Interviewer: The target is an ANTAR domain-containing protein from Nonomuraea.

Target sequence: MTRLPAGSENLTMYCVLIVVDTPGRRVSGARLRAALTDSAAGNDRTEHIFMDVRDGLLALVLYLRAADLDVARLKAEQLCRRAMAVATPPDALWMIRSTTVL

Starting minibinder sequence: PEEEVEFGEIDLEDLEGMSLEELLALLKKALMRMMKALESDRPDDDDLKELAKLIQRVLRVVLQEEEKRRRQQ

Backbone model:
């Protein structure tokens, strides 16, 4: 009998590095961290977020559980987009430059 | 697969001399070691702090290299 929690036994932990262009802006690391924490689903705990923020550029490393690499990449990008939308004003220009599953 | 702890002697200046490929490999190694420690029932707080410091330092240098690439395009 397959149970719904059985999917969690098939999940692998991935480390995903995301680089985001933020032209003309230095994003608040504290706000971004809070937004990432608030945006994470219950099963995708992001208590271990590494980030470095510079003028016009930032990097994130996220630990994510996923069934495979492609899912991990998509989860990481979705989480990043949600958090950036919360952490920056509506008129902020930003875009993901790269997403690397390490 | 070597998971030996050799991180305590790496200076920031040593990191700045590394290629992006070497930096990403080091970052992966440190991240995987940290995850292994976090999965244990008895994580050593001092080891976790040193790993976190290393990961943060490597990430800073990676971002510096990405910044250089943006300027050179």
């Amino acid at each position: 009998m397959t149970r719904l929690p059985a999917g969690s036994e098939n999940l692998t932990m991935y480390c995903v590095l995301i680089v985001v262009d933020t032209p003309g802006r230095r994003v608040s690391g504290a706000r971004l961290r809070a937004a990432l924490t608030d945006s994470a689903a219950g099963n995708d705990r992001t208590e271990h977020i590494f980030m470095d923020v510079r003028d016009g550029l930032l990097a994130l490393v996220l630990y994510l559980r996923a069934a495979d690499l492609d899912v991990a990449r998509l989860k990481a990008e979705q989480l990043c987009r949600r958090a950036m939308a919360v952490a920056t004003p509506p008129d902020a220009l930003w875009m993901i430059r790269s997403t690397t599953v390490l | 697969p070597e998971e030996e702890v050799e991180f305590g002697e790496i200076d920031l200046e040593d990191l700045e001399g590394m290629s992006l490929e070497e930096l990403l490999a080091l970052l992966k190694k440190a991240l995987m070691r940290m995850m292994k420690a976090l999965e244990s029932d008895r994580p050593d707080d001092d080891d976790l702090k040193e790993l976190a410091k290393l990961i943060q330092r490597v990430l800073r240098v990676v971002l510096q290299e990405e910044e250089k690439r943006r300027r050179q395009q």

Designer: All structures and outcomes here are computed predictions, unverified by measurement.

Interviewer: The starting design is our incumbent, the best so far. Its K28, on helix 2, rests against target L102. Is K28L a help, a hindrance, or neither?

Designer: A large predicted hindrance. The mutant has no reliably modelled placement on the target. Leucine should suit a hydrophobic neighbor, so this contact doesn't explain the loss.

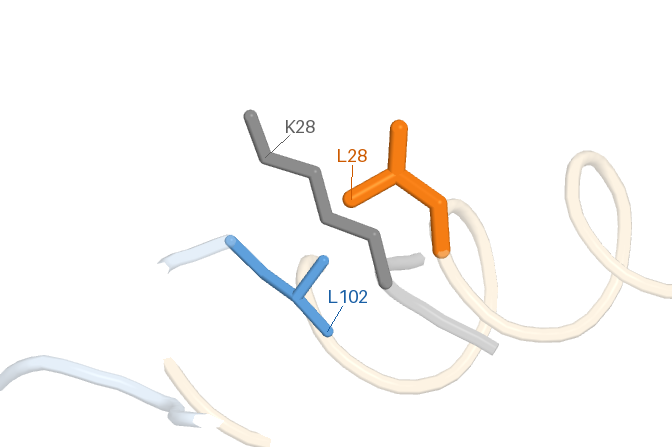
K28L beside target L102, with the old side chain gray, the new one orange and the target's residues blue. Throughout, dashed lines are the polar contacts of just the one model drawn; the description keeps to bonds found in a majority of the models.

Interviewer: Binder Q64, on helix 3, touches target R54. Does Q64W leave binding better or worse?

Designer: Neither; predicted binding is about equal. Tryptophan only grazes R54, so its bulk apparently adds little. Q64 stays.

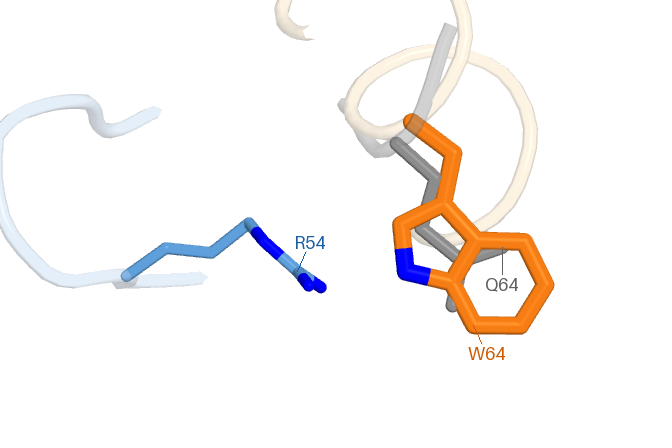
Q64W beside target R54.

Interviewer: Imagine I55V, where helix 3 meets target F50. How would affinity compare?

Designer: Predicted affinity is lower. Valine still reaches F50 but, being smaller, probably fills the space less well.

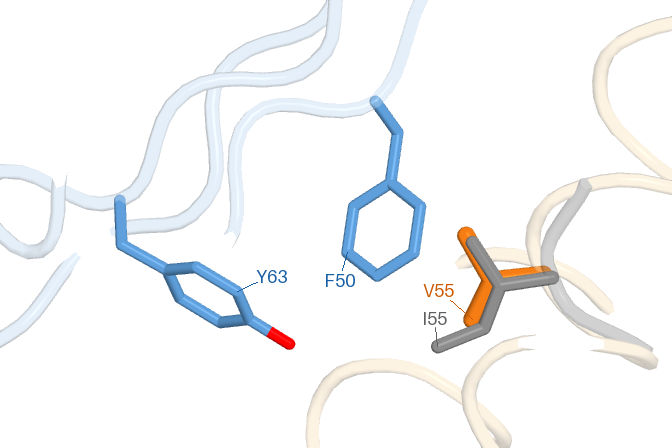
I55V with target F50 and Y63.

Interviewer: L63, on helix 3, lies against target D52, R54, L57, L58 and A59. Is L63I likely to hurt?

Designer: Yes, it is predicted to. Isoleucine loses D52, and binder R60 now sits near the similarly positive target R54. Branching closer to the backbone may spoil the fit.

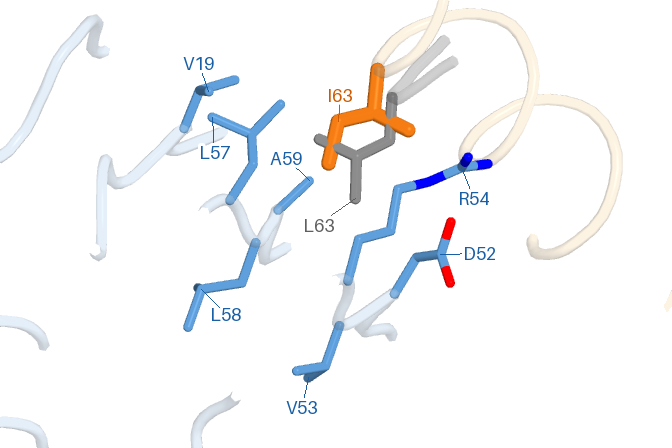
L63I with target D52, R54, L57, L58 and A59.

Interviewer: Binder L59 nestles against the target's strands at F50, M51, D52, A59 and V61. Would L59Q outcompete the incumbent?

Designer: No, it is expected to lose badly. No convincing complex emerges, probably because a polar amide is costly to bury in this largely hydrophobic patch.

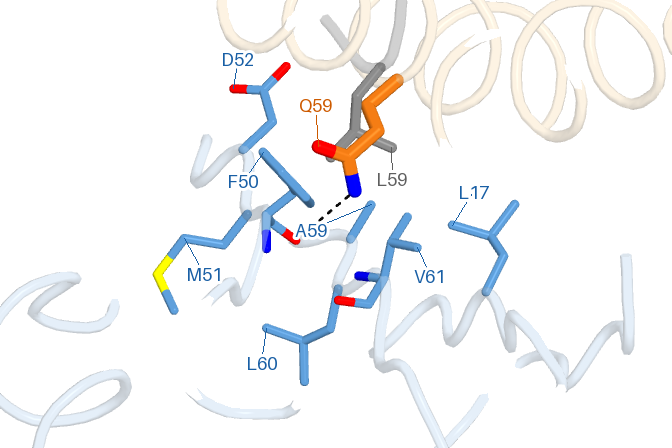
L59Q with target F50, M51, D52, A59 and V61.

Interviewer: R70, near the end of helix 3, hydrogen-bonds to target G56's backbone and lies against target R97. Could R70K cost some grip?

Designer: No, the modelled grip tightens. Lysine keeps both contacts and adds a salt bridge to target D21. That pairing, perhaps with less repulsion from R97, likely explains the gain. This mutant becomes the incumbent.

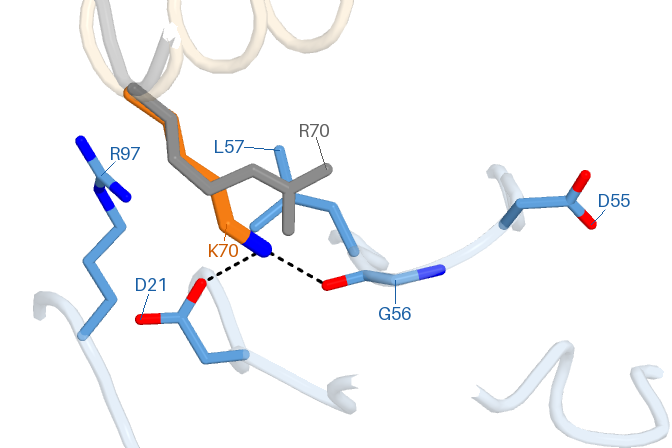
R70K with target D21, G56 and R97.

Interviewer: What is your verdict on I55E, replacing the isoleucine against target F50?

Designer: A severe predicted hindrance. The binder finds no dependable position, plausibly because a charge beside that aromatic ring gives up water without gaining a partner.

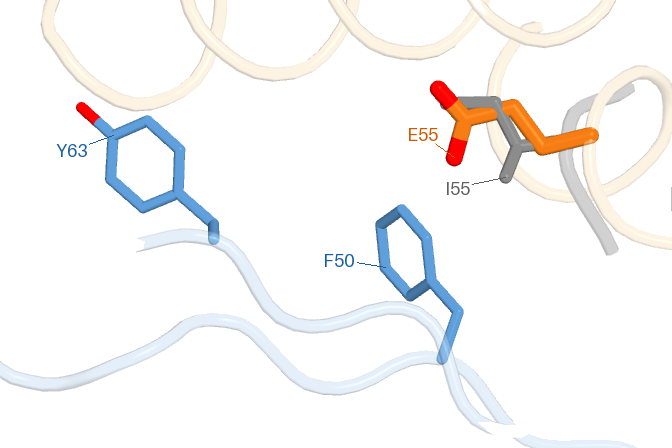
I55E with target F50 and Y63.

Interviewer: E39, on helix 2, has no consistent target contact. Does E39L bind better or worse than the incumbent?

Designer: Worse, by prediction. Leucine merely brushes target M13 and R65. Binder M34 gains target Y63, while binder E66 loses target V19. These small shifts offer no clear cause.

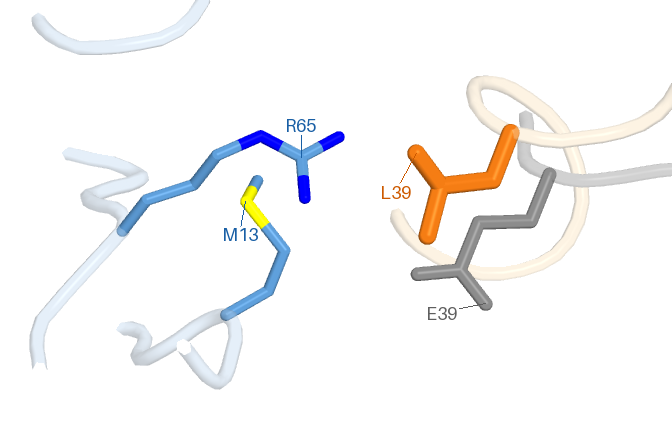
E39L with target M13 and R65.

Interviewer: Binder R60 leans on target D52. How would a mutant differing only by R60V compare?

Designer: Its computed affinity is much lower. Valine still touches D52, though binder E66 loses target V19. Losing a positive charge near D52 may matter, as may valine's poor suitability for helices.

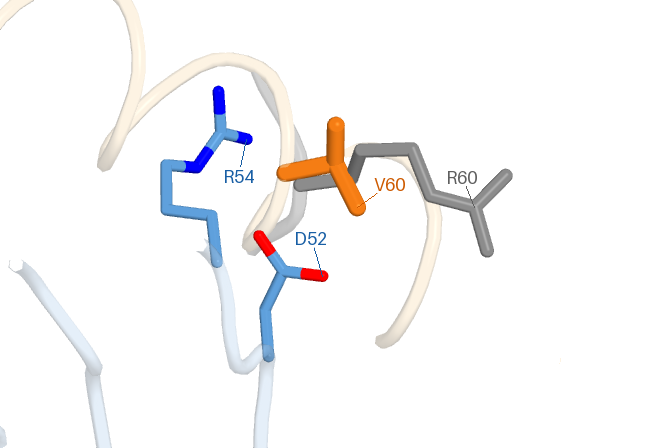
R60V with target D52 and R54.

Interviewer: Binder E66 touches target V19 and forms a salt bridge with target R97. Is E66W likely to hurt?

Designer: No, the predicted interaction stays about the same. Tryptophan contacts target V19, L57, R97 and S98, but the salt bridge goes, as does binder K70's contact with R97. The changes may cancel out, and E66 stays.

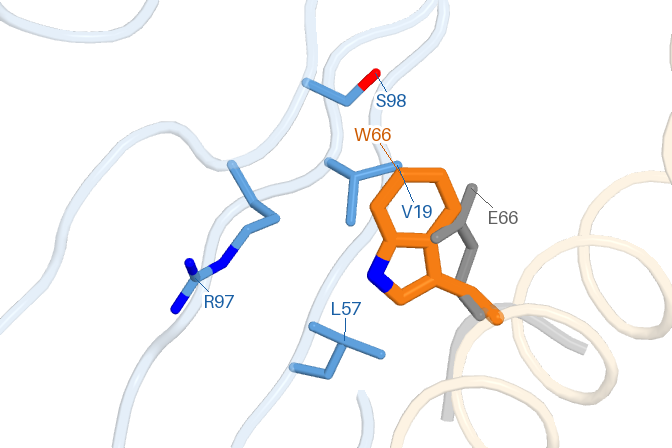
E66W with target V19, L57, R97 and S98.

Interviewer: Would K28R, replacing the lysine against target L102, outcompete the incumbent?

Designer: No, it is predicted to lose heavily. Arginine keeps L102, and binder E66 gains a backbone hydrogen bond with target R97. However, binder K70 loses its bond to target G56 and sits near R97's positive charge. Those distant shifts may contribute, but hardly explain so large a loss.

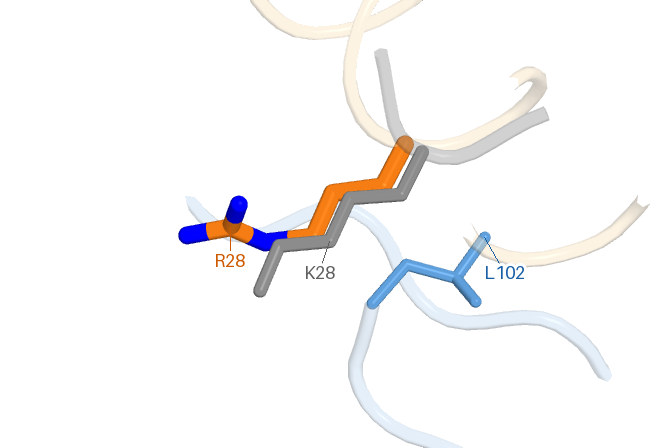
K28R beside target L102.

Interviewer: V62, on helix 3, just skims target L17. Could V62Y cost some grip?

Designer: Yes, the modelled grip loosens greatly. Tyrosine settles against L17 and other contacts appear, but binder L27 loses target L102 and binder E66 loses target V19. The large ring may shift how both helices sit.

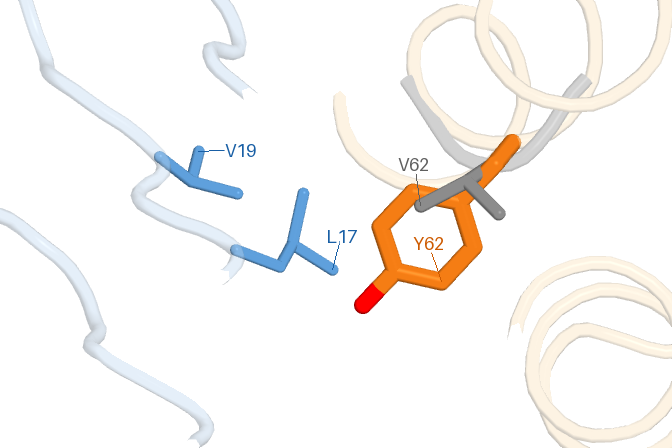
V62Y with target L17 and V19.

Interviewer: With R70K in place, binder Q64 only grazes target R54. Is Q64W a help, a hindrance, or neither here?

Designer: A predicted hindrance, although it was neutral in the starting design. Tryptophan also just grazes R54, so the contacts don't explain the difference.

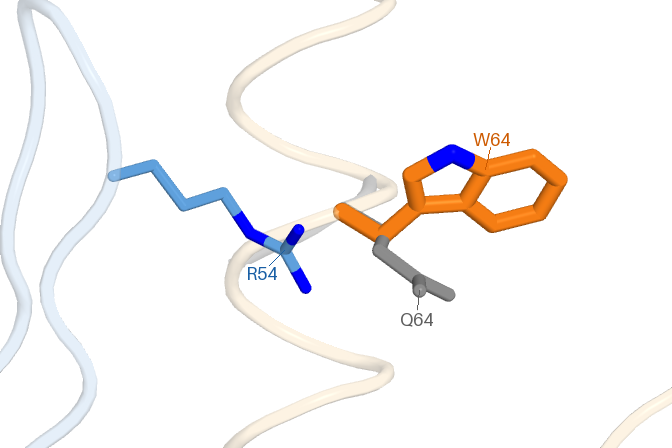
Q64W beside target R54.

Interviewer: M34, on helix 2, touches target F50. Tell me whether M34Y leaves binding better or worse.

Designer: Far better, as modelled. Tyrosine keeps F50, lies against target H48 and hydrogen-bonds to it, although binder M35 loses target M13. A ring with a polar tip seems well matched to neighboring phenylalanine and histidine. The incumbent now carries M34Y+R70K.

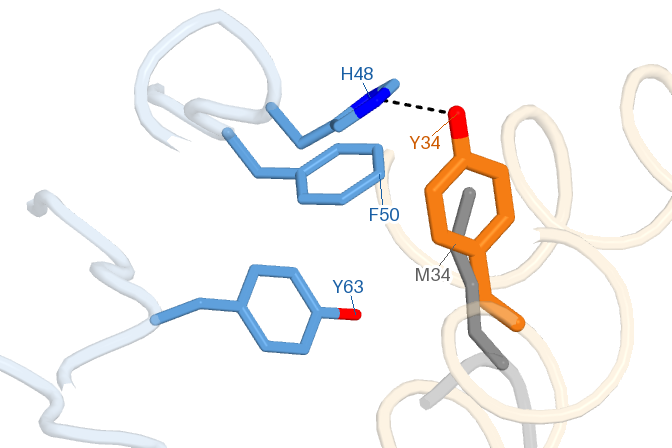
M34Y with target H48, F50 and Y63.

Interviewer: Imagine L59K, replacing the leucine against target F50, M51, D52, A59 and V61. How would affinity compare?

Designer: Predicted affinity is far lower, with no trustworthy bound arrangement. As with glutamine, burying a polar group is the likely problem, even with the oppositely charged D52 nearby.

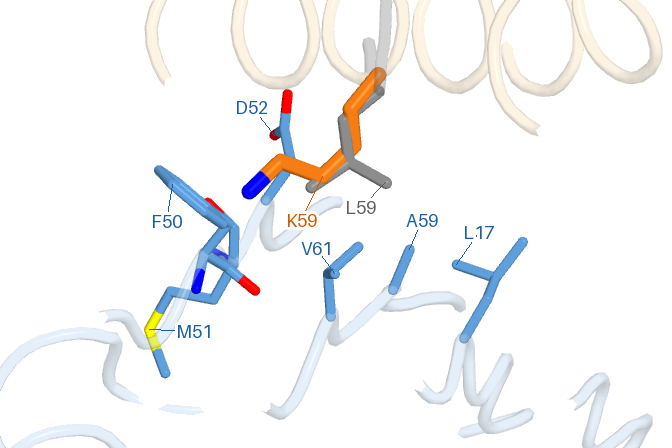
L59K with target F50, M51, D52, A59 and V61.

Interviewer: L31, on helix 2, contacts target C15, F50, V61 and Y63, with a backbone hydrogen bond to Y63. Is L31F likely to hurt?

Designer: Yes, weaker binding is expected. Phenylalanine keeps those neighbors but loses the hydrogen bond, perhaps because its bulk nudges the helix out of position.

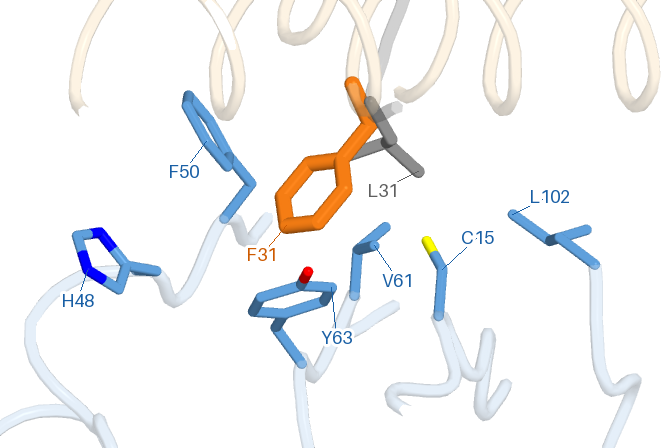
L31F with target C15, F50, V61 and Y63.

Interviewer: Binder K28 still rests against target L102. Would K28E outcompete the incumbent?

Designer: No, it is predicted to fall far behind, with no clear way of docking. Charge alone can't be the explanation, since arginine also fares badly. Lysine's particular shape and charge may both matter.

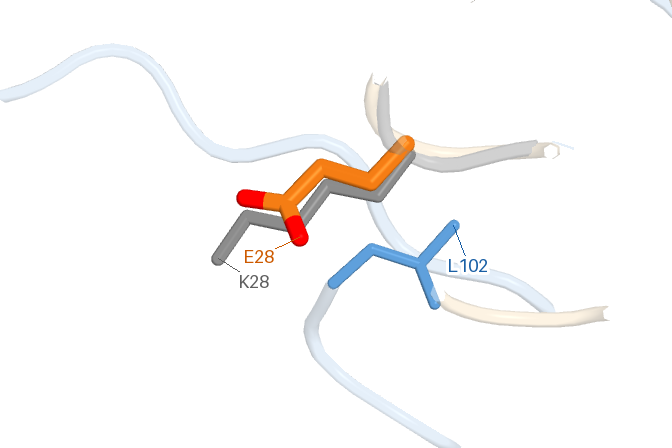
K28E beside target L102.

Interviewer: In this incumbent, binder E39 forms salt bridges with target R45 and R65. Could E39Y cost some grip?

Designer: No, the predicted grip stays about as before. Tyrosine makes no lasting target contact, which suggests those salt bridges contribute little. E39 stays.

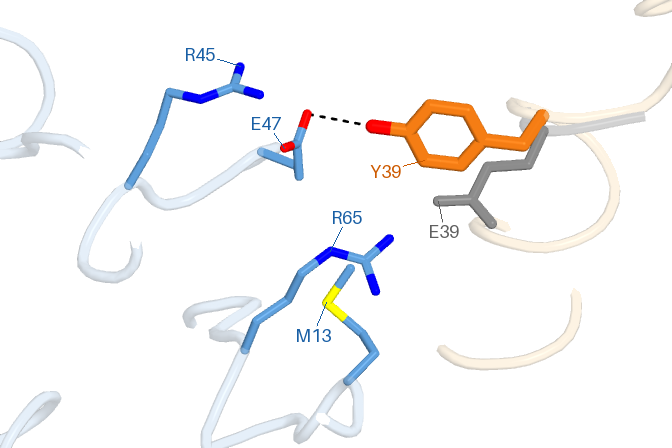
E39Y with target M13, R45, E47 and R65.

Interviewer: Which design is best overall?

Designer: M34Y+R70K, with a confidently modelled interface and far better predicted binding than the start.

Final sequence: PEEEVEFGEIDLEDLEGMSLEELLALLKKALMRYMKALESDRPDDDDLKELAKLIQRVLRVVLQEEEKRKRQQ

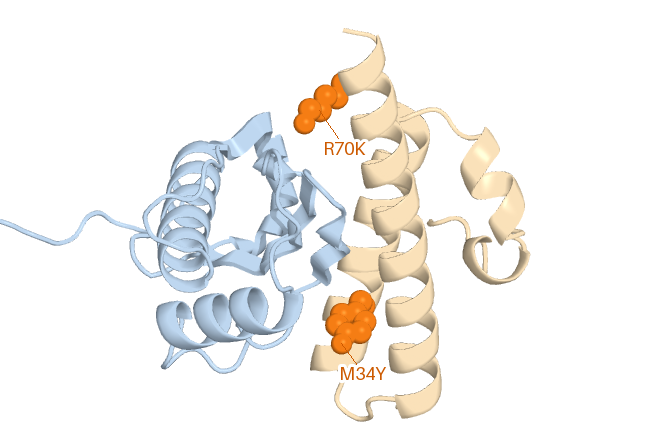
The final complex, with the target pale blue, the binder pale orange and the M34Y+R70K side chains as orange spheres.

Interviewer: What does this target want from a binder?

Designer: The predictions favor two helices laying closely fitted hydrophobic side chains across the target's strands. Binder L31, I55 and L59 surround target F50, and binder L63 extends the patch toward target L57. At the edges, they favor tyrosine at binder position 34, hydrogen-bonding to target H48, and lysine at 70, pairing with target D21. They also favor keeping binder K28 and R60, for less clear reasons.

They disfavor polar or charged replacements at binder positions 55 and 59, and even hydrophobic changes of size or branching at 31, 55 and 63. Extra contact is not enough in itself: aromatic replacements at binder positions 39, 64 and 66 bring no predicted gain, and tyrosine at 62 brings a large predicted loss.